A nanobody against an XRE family regulator, substitution by substitution

The target is an XRE family transcriptional regulator from Paenibacillaceae, or possibly one domain of it. The site runs along one face of a helix and spills onto nearby loops, mixing hydrophobic side chains with charged ones.

The target sequence: MNRFAEGEIIINEEEFYIWLGQYLKGLRMSKKWTQSQLCSRYHLSRSSLSNIELGRHHLSAFALYKLLRILDEPFVLTLKTMTSTE

The starting nanobody, our binder: QVQLQESGGGLVQAGGSLRLSCAASGTISGANFMGWYRQAPGKEREFVATILGPTVTFYADSVKGRFTISRDNAKNTVYLQMNSLKPEDTAVYYCAVEEIIRGGGYTPEDYWGQGTQVTVSS

A model of the two together, with the target as the first chain:
Amino acid sequence: MNRFAEGEIIINEEEFYIWLGQYLKGLRMSKKWTQSQLCSRYHLSRSSLSNIELGRHHLSAFALYKLLRILDEPFVLTLKTMTSTE
Amino acid sequence: QVQLQESGGGLVQAGGSLRLSCAASGTISGANFMGWYRQAPGKEREFVATILGPTVTFYADSVKGRFTISRDNAKNTVYLQMNSLKPEDTAVYYCAVEEIIRGGGYTPEDYWGQGTQVTVSS
């Protein structure tokens, strides 16, 4: 089960990128775009996009921002205040 | 090893509502989408809606605001509430599950139901 989808913080890097890849795939599916159609809008090979969507490739923050803009999804950072760390 | 059973299709007048259900039997491991596609006569199968985990939803533009997808993880069942139905929503609706198998380098596995007919009369 994907803990990020339940509002919990994902602390495993591989689970995070699997979730992120699936999230990006969902955005593409909403537009009914093929991988090739997304790649034509963002300088990527189709094989690279496939690896991103499967969580095999770990995106930089800037690459993620650009992909979200192409997919018409706002890039919004929300910082949570830690309640205790003593 | 995942088997999918759809229910809830039928005939309804335009403006009406239907609720589709899809129960998954077997074990789903890893990250997954559970969702719906549809295919009208003479057309290619198209994406309708899917849910990633219990709360993250995605919709085709043509159904946004009219359809709501939800998931009952305890029953391993996904639902599609279809409101304000239009004749162009007429299609066979297929439940689909996609999961990523982590062994062997993160490979996708897709499972499909047999489909359920939805007919919207004007």

Every structure and binding effect here, however plausible, is a prediction and has not been measured. Residues are numbered sequentially along each chain, not by an antibody scheme.

At the start, the binder's CDR2 loop covers the target's Trp19, Tyr23 and Leu27, CDR1 meets Gln22 and Lys25, and CDR3 reaches Glu14, Ile18 and Leu54. Each mutant is made from the running best, initially the starting design, and all substitutions are in the binder.

Carrying Phe33→Leu, the binder is predicted to interact with the target far more weakly than the running best does. The CDR1 phenylalanine rests on the target's Gln22, Lys25 and Gly26, whereas the mutant has no reliable pose. This version of the binder may depend on the broad ring, and it keeps phenylalanine.

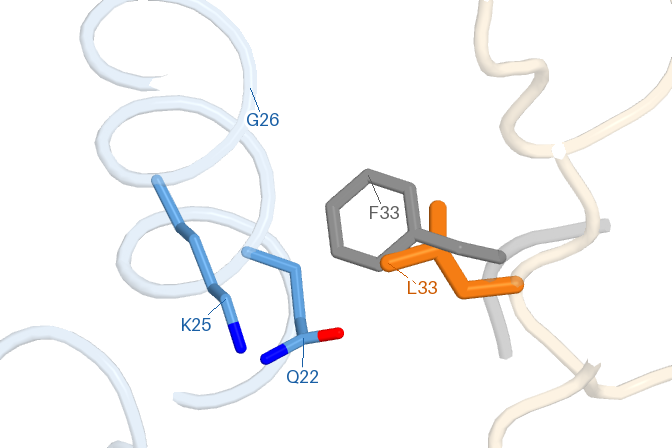
Phe33→Leu overlaid on the earlier pose by target Gln22, Lys25 and Gly26, with the old side chain gray, the new one orange and target residues blue. Here and below, any dashes link polar atoms that lie close in one sampled model; only those that persist from model to model count as bonds in the text.

Together, Gly30→Arg, Glu98→His and Pro108→Glu likely favor complex formation. In CDR3, Glu98 gives up its salt bridge to the target's Lys25, and histidine only grazes Gln22. Glu108 takes over that bridge, replacing a proline that lay against target Leu54. Arg30, in CDR1, finds no stable partner, while the binder's Arg102 gains a salt bridge to target Glu14. The acid may be better placed at 108, though no substitution is tested alone. This becomes the running best.

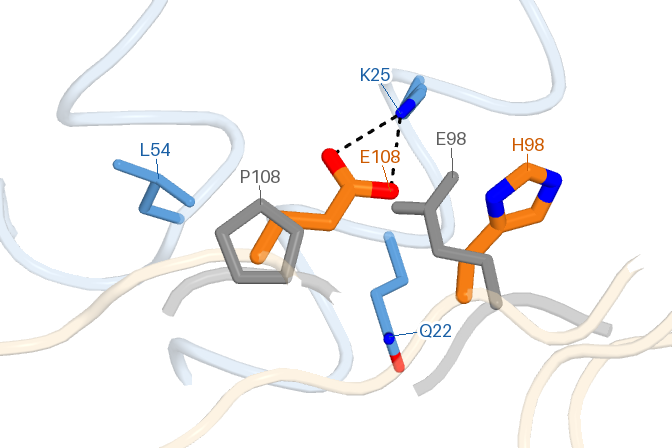
Pro108→Glu and Glu98→His with target Gln22, Lys25 and Leu54.

For binding to the target, Phe58→Val with Tyr59→Leu and Ile100→His is predicted to be highly detrimental. Phe58 in CDR2 covers the target's Tyr23, Gly26 and Leu27, its neighbor Tyr59 makes a backbone hydrogen bond to Ser30, and Ile100 in CDR3 sits against Ile18, Gln22 and Leu54. The mutant cannot be placed with confidence and is dropped. Shrinking one hydrophobic contact while making another polar may be too much.

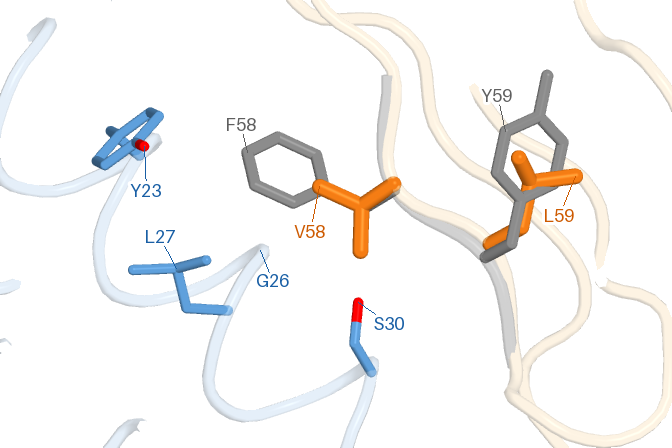
Phe58→Val and Tyr59→Leu overlaid on the earlier pose by target Tyr23, Gly26, Leu27 and Ser30.

Leu52→Tyr, Val56→Asp and Phe58→Met versus the running best: far weaker, by prediction. All three original CDR2 side chains touch the target's Tyr23, and Leu52 also meets Trp19 and Gln22. No convincing pose emerges, so the mutant is discarded. Added bulk, a new charge or the lost ring could each be responsible.

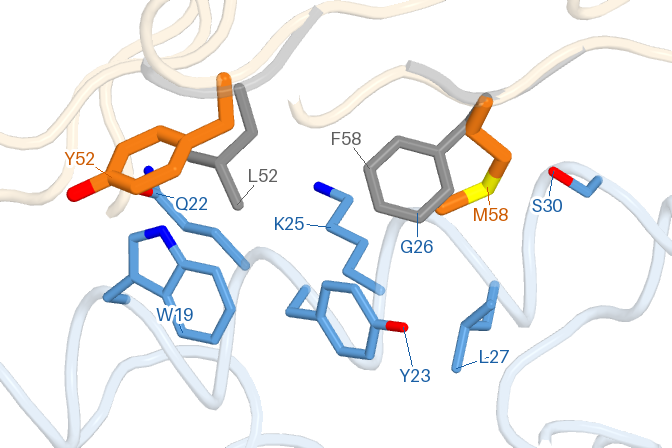
Phe58→Met and Leu52→Tyr overlaid on the earlier pose by target Trp19, Gln22, Tyr23 and Leu27.

The Ile100→Val mutant is expected to bind the target less strongly than the running best. Valine, shorter by a methyl group, keeps the target's Ile18 and Leu54 but loses Gln22. Slightly looser packing may be the cost in this setting, and isoleucine stays.

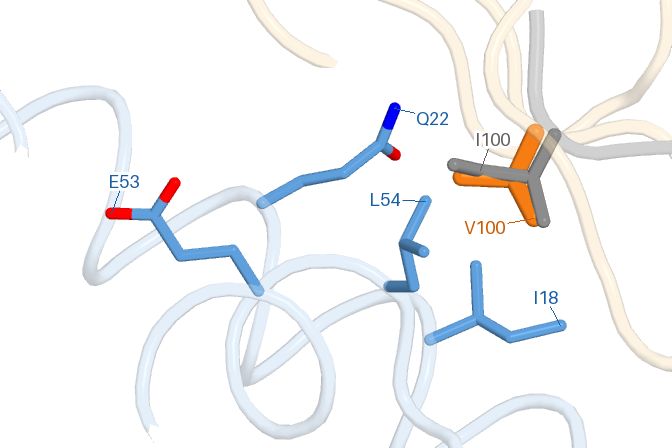
Ile100→Val with target Ile18, Gln22 and Leu54.

The binder with Thr55→Val roughly matches the running best in predicted binding. Neither side chain has a lasting target contact at this CDR2 position, so trading a hydroxyl for a methyl presumably matters little. It is not carried forward.

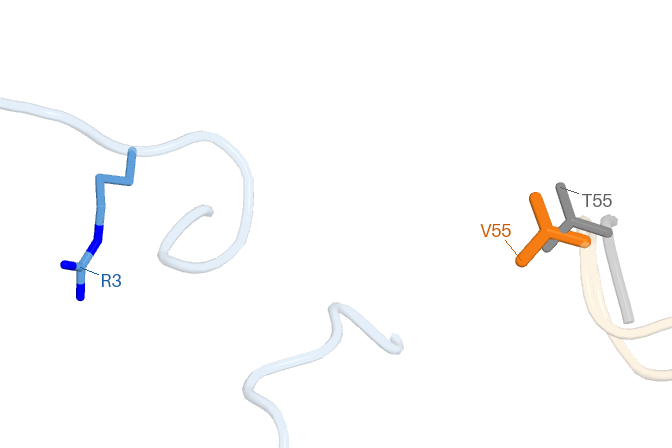
Thr55→Val with target Arg3.

With Thr55→Ser, Val56→His and Tyr106→Phe, the modelled interaction is about as strong as that of the running best. Ser55 stays off the target, while His56 adds the target's Trp19 to the existing Tyr23 contact. In CDR3, Phe106 lacks the hydroxyl that bonded to target Glu14 and covers less surface, but retains Ile18 and the backbone hydrogen bond to Arg56. Gains and losses may cancel, and the running best stands.

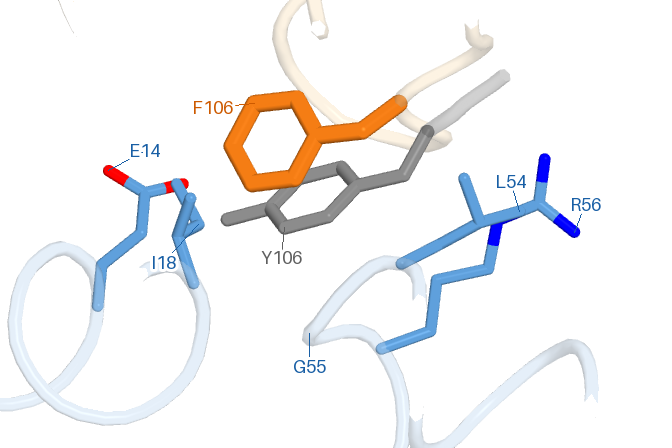
Tyr106→Phe with target Glu14, Ile18, Leu54 and Arg56.

Tyr59→Trp, Tyr106→Val and Glu108→Tyr likely leave complex formation about unaffected. Trp59 preserves the backbone bond to the target's Ser30, but Val106 keeps only Leu54 of tyrosine's partners. Tyr108 trades the salt bridge for packing against target Lys25, Glu53 and Leu54, plus a hydrogen bond to the Glu53 backbone. The new ring may compensate for the old one. The mutant is not kept.

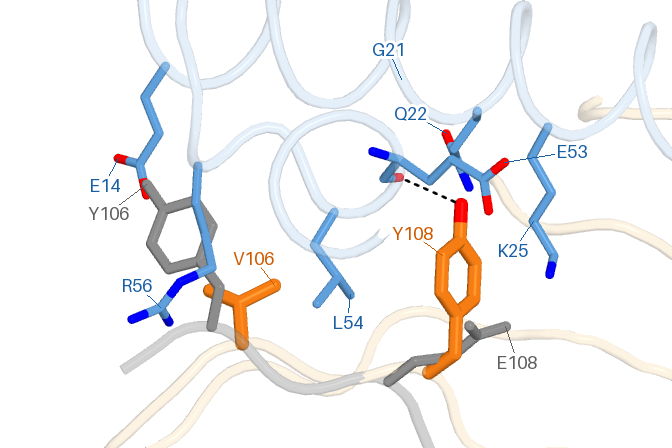
Tyr106→Val and Glu108→Tyr with target Glu14, Lys25, Glu53, Leu54 and Arg56.

Leu52→Glu is predicted to be severely detrimental to binding. Leucine nestles against the target's Trp19, Gln22 and Tyr23, and with glutamate there is no dependable pose. This largely aromatic patch probably cannot repay the cost of stripping water from a charge. Leucine remains.

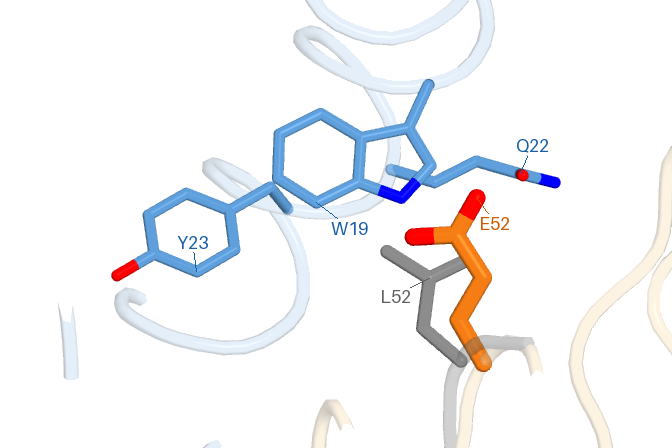
Leu52→Glu overlaid on the earlier pose by target Trp19, Gln22 and Tyr23.

Ala31→Ile against the running best: about equivalent in computed binding. The CDR1 alanine has no consistent contact, whereas isoleucine reaches the target's Glu15, Ile18 and Trp19. The binder's Phe33 meanwhile shifts from target Met29 to Gly26. The contacts do not explain why the extra packing brings no gain, and the substitution is set aside.

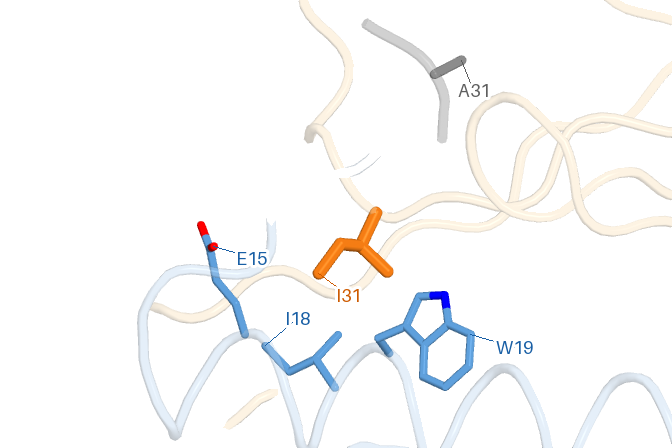
Ala31→Ile with target Glu15, Ile18 and Trp19, the old binder overlaid on the new pose.

The mutant with Phe58→Gly, Tyr59→Asp and Thr107→Glu is expected to bind far less strongly than the running best. Glycine removes the ring covering the target's Tyr23, Gly26 and Leu27, and acids replace residues beside its Ser30 and Leu54. Its pose is unresolved and it is rejected. The missing ring is a reasonable suspect, but the new charges could also contribute.

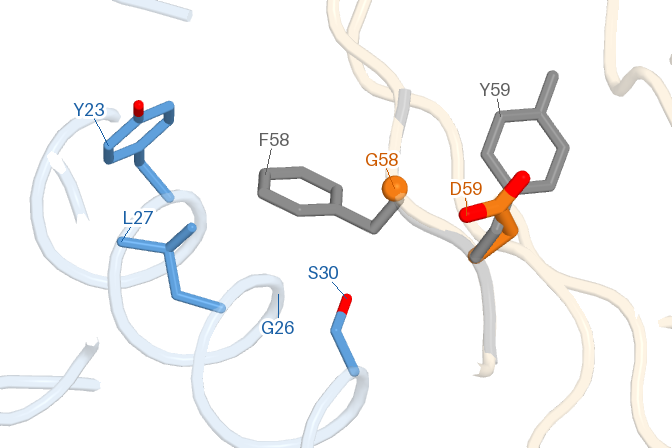
Phe58→Gly and Tyr59→Asp overlaid on the earlier pose by target Tyr23, Gly26, Leu27 and Ser30.

The binder with Pro54→Asn, Thr57→Pro and Ile100→Val is predicted to underperform the running best. Neither CDR2 position holds a target contact before or after, and Val100 retains the target's Ile18, Gln22 and Leu54. These contacts offer little explanation, although the result echoes that of valine alone. Nothing is carried forward.

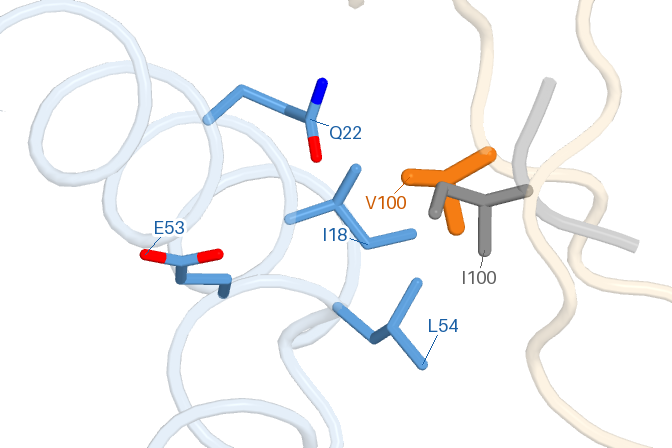
Ile100→Val with target Ile18, Gln22, Glu53 and Leu54.

Carrying Phe33→Leu, Val56→Asn and Ile100→Val, the binder forms a stronger predicted interaction than the running best. Leu33 lies on the target's Gln22, Lys25 and Gly26, where phenylalanine had come to rest on Gln22 and Met29. Asn56 keeps target Tyr23, Val100 keeps isoleucine's partners, and the binder's Ala31 gains target Ile18. Leu33 and Val100 each fared poorly alone, Leu33 in the starting design, so their effects appear to depend on the surrounding sequence. No single substitution can claim the gain, and all three enter the running best.

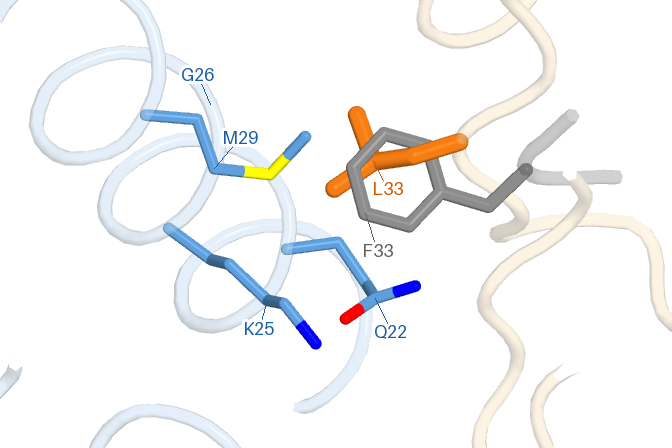
Phe33→Leu with target Gln22, Lys25, Gly26 and Met29.

Ala31→Ile, made in this background, likely favors complex formation. Alanine now touches the target's Ile18 and Trp19 and makes a backbone hydrogen bond to Gln22. Isoleucine loses that bond but extends the packing to Glu15, and the binder's Arg30 gains a hydrogen bond to the backbone of target Ile9. The same substitution was neutral before, so the altered CDR1 may seat the larger side chain better. It joins the running best.

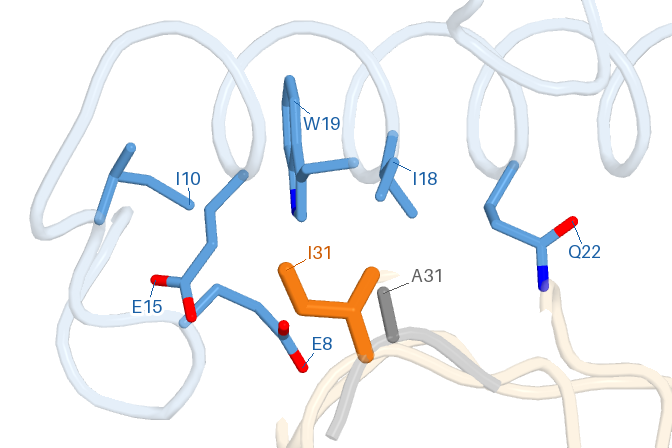
Ala31→Ile with target Glu15, Ile18, Trp19 and Gln22.

For binding, His98→Ile with Val100→Tyr and Glu108→Trp is computed to be strongly detrimental. His98 has settled against the target's Lys25 and Met29, with a backbone hydrogen bond to Gln22. Val100 touches target Ile18 and Leu54, and Glu108 pairs with Lys25. The mutant yields no trustworthy pose and is dropped, perhaps because two large rings crowd CDR3.

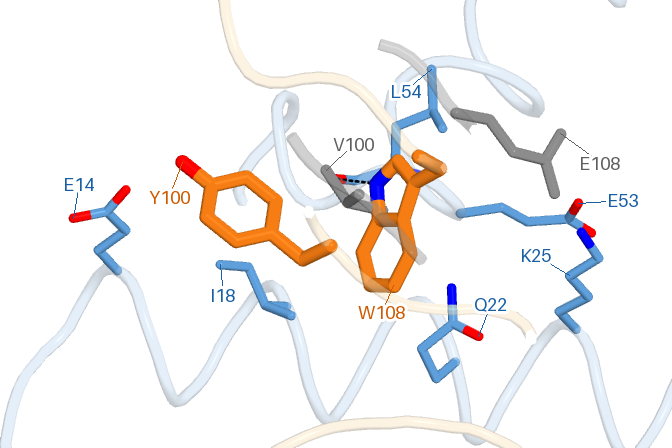
Val100→Tyr and Glu108→Trp with target Ile18, Gln22, Lys25 and Leu54.

Thr50→Pro, Gly53→Asp and Tyr59→Asn versus the running best: much weaker, as modelled. Pro50 still meets the target's Met29, Asn59 brushes Ser30 as tyrosine did, and Asp53 gains a hydrogen bond to Trp19. The contacts do not account for the drop, though adding a proline and removing a glycine could strain the CDR2 backbone. The running best is unchanged.

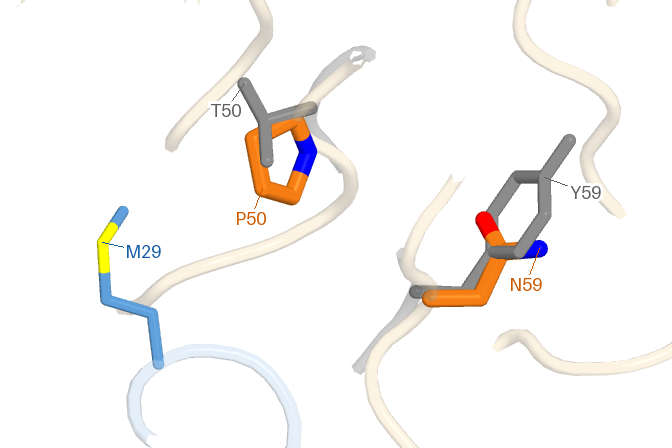
Thr50→Pro and Tyr59→Asn with target Met29.

The Leu33→Ile mutant is predicted to bind much less strongly than the running best. Isoleucine holds the target's Gln22 but loses Lys25, and the binder's Thr50 comes away from target Met29. The two side chains are isomers, so shape is the likely issue: isoleucine branches next to the backbone and may fit poorly against the helix. Leucine stays.

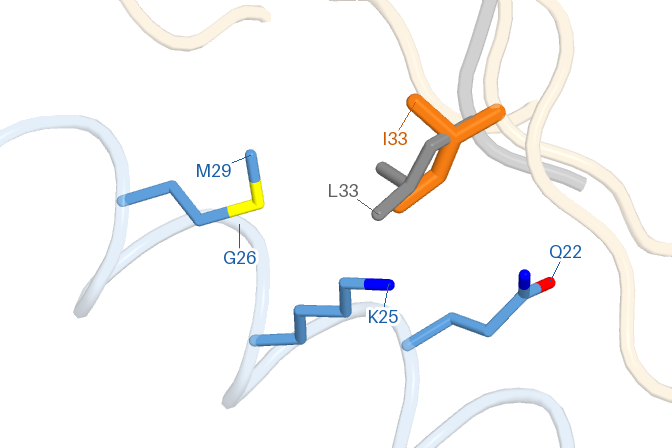
Leu33→Ile with target Gln22, Lys25, Gly26 and Met29.

The binder with Pro54→Asn is expected to roughly match the running best. Proline's packing against the target's Gly7 gives way to a backbone hydrogen bond with Glu8, apparently an even trade at the edge of the site. Proline is retained.

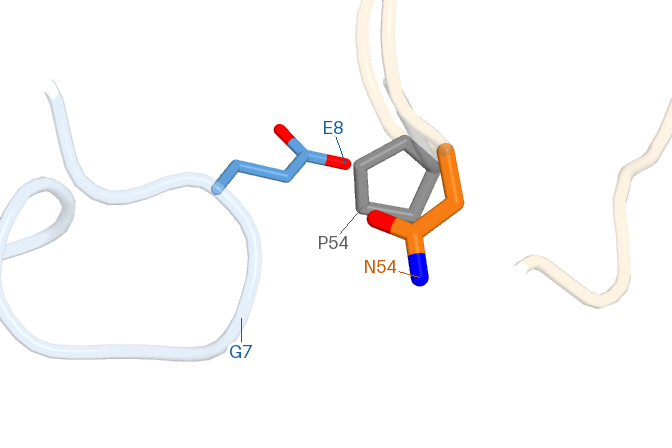
Pro54→Asn with target Gly7 and Glu8.

Carrying Ile31→Val, Leu33→Val and Tyr59→Phe, the binder has a far weaker predicted interaction than the running best. Val31 keeps isoleucine's partners and Phe59 makes a backbone bond to the target's Ser30. Val33, however, loses target Lys25, and the binder's Thr50 again leaves Met29. The resemblance to Leu33→Ile points toward branching at position 33, without isolating it. The mutant is discarded.

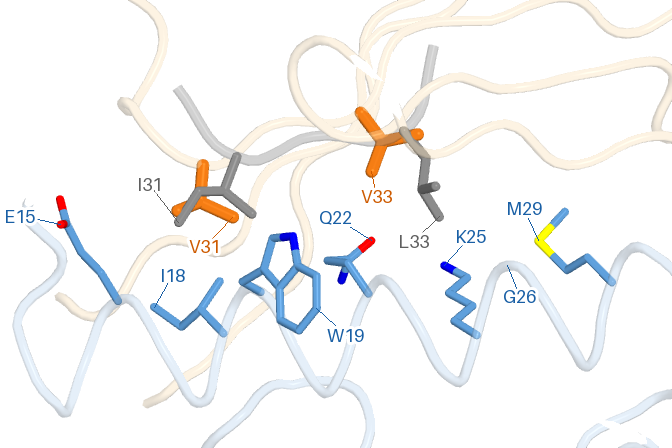
Ile31→Val and Leu33→Val with target Glu15, Ile18, Trp19, Gln22 and Lys25.

The overall best design carries Gly30→Arg, Ala31→Ile, Phe33→Leu, Val56→Asn, Glu98→His, Ile100→Val and Pro108→Glu. It is predicted to bind far better than the start, with moderate confidence in the modelled interface.

Its sequence: QVQLQESGGGLVQAGGSLRLSCAASGTISRINLMGWYRQAPGKEREFVATILGPTNTFYADSVKGRFTISRDNAKNTVYLQMNSLKPEDTAVYYCAVHEVIRGGGYTEEDYWGQGTQVTVSS

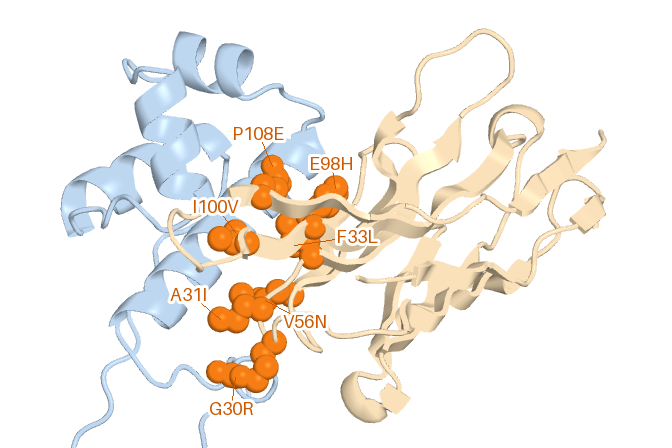
The whole final complex, with the target pale blue, the binder pale orange and side chains that differ from the start as orange spheres.

For this target, the predictions favor hydrophobic side chains shaped to fit its helix. The binder's Leu52 covers target Trp19 and Tyr23, and Phe58 covers Tyr23, Gly26 and Leu27. Ile31 meets target Ile18 and Trp19, Leu33 reaches Gln22 and Lys25, and a compact aliphatic residue at 100 spans Ile18 and Leu54. The best choices at 31, 33 and 100 depend on the rest of the binder.

Around this core, the favored design pairs opposite charges: binder Arg30 with target Glu15, Arg102 with Glu14, Glu108 with Lys25, and framework Glu46 with Lys32. Binder positions 54 and 55 tolerate the single substitutions tried, and 106 and 108 can change in some combinations.

The predictions argue most directly against an acid at binder position 52 and against a side chain branched next to the backbone at 33. Replacing Phe58, putting a ring at 100 and restricting the CDR2 backbone at 50 and 53 also look best avoided, though these were only tried alongside other substitutions.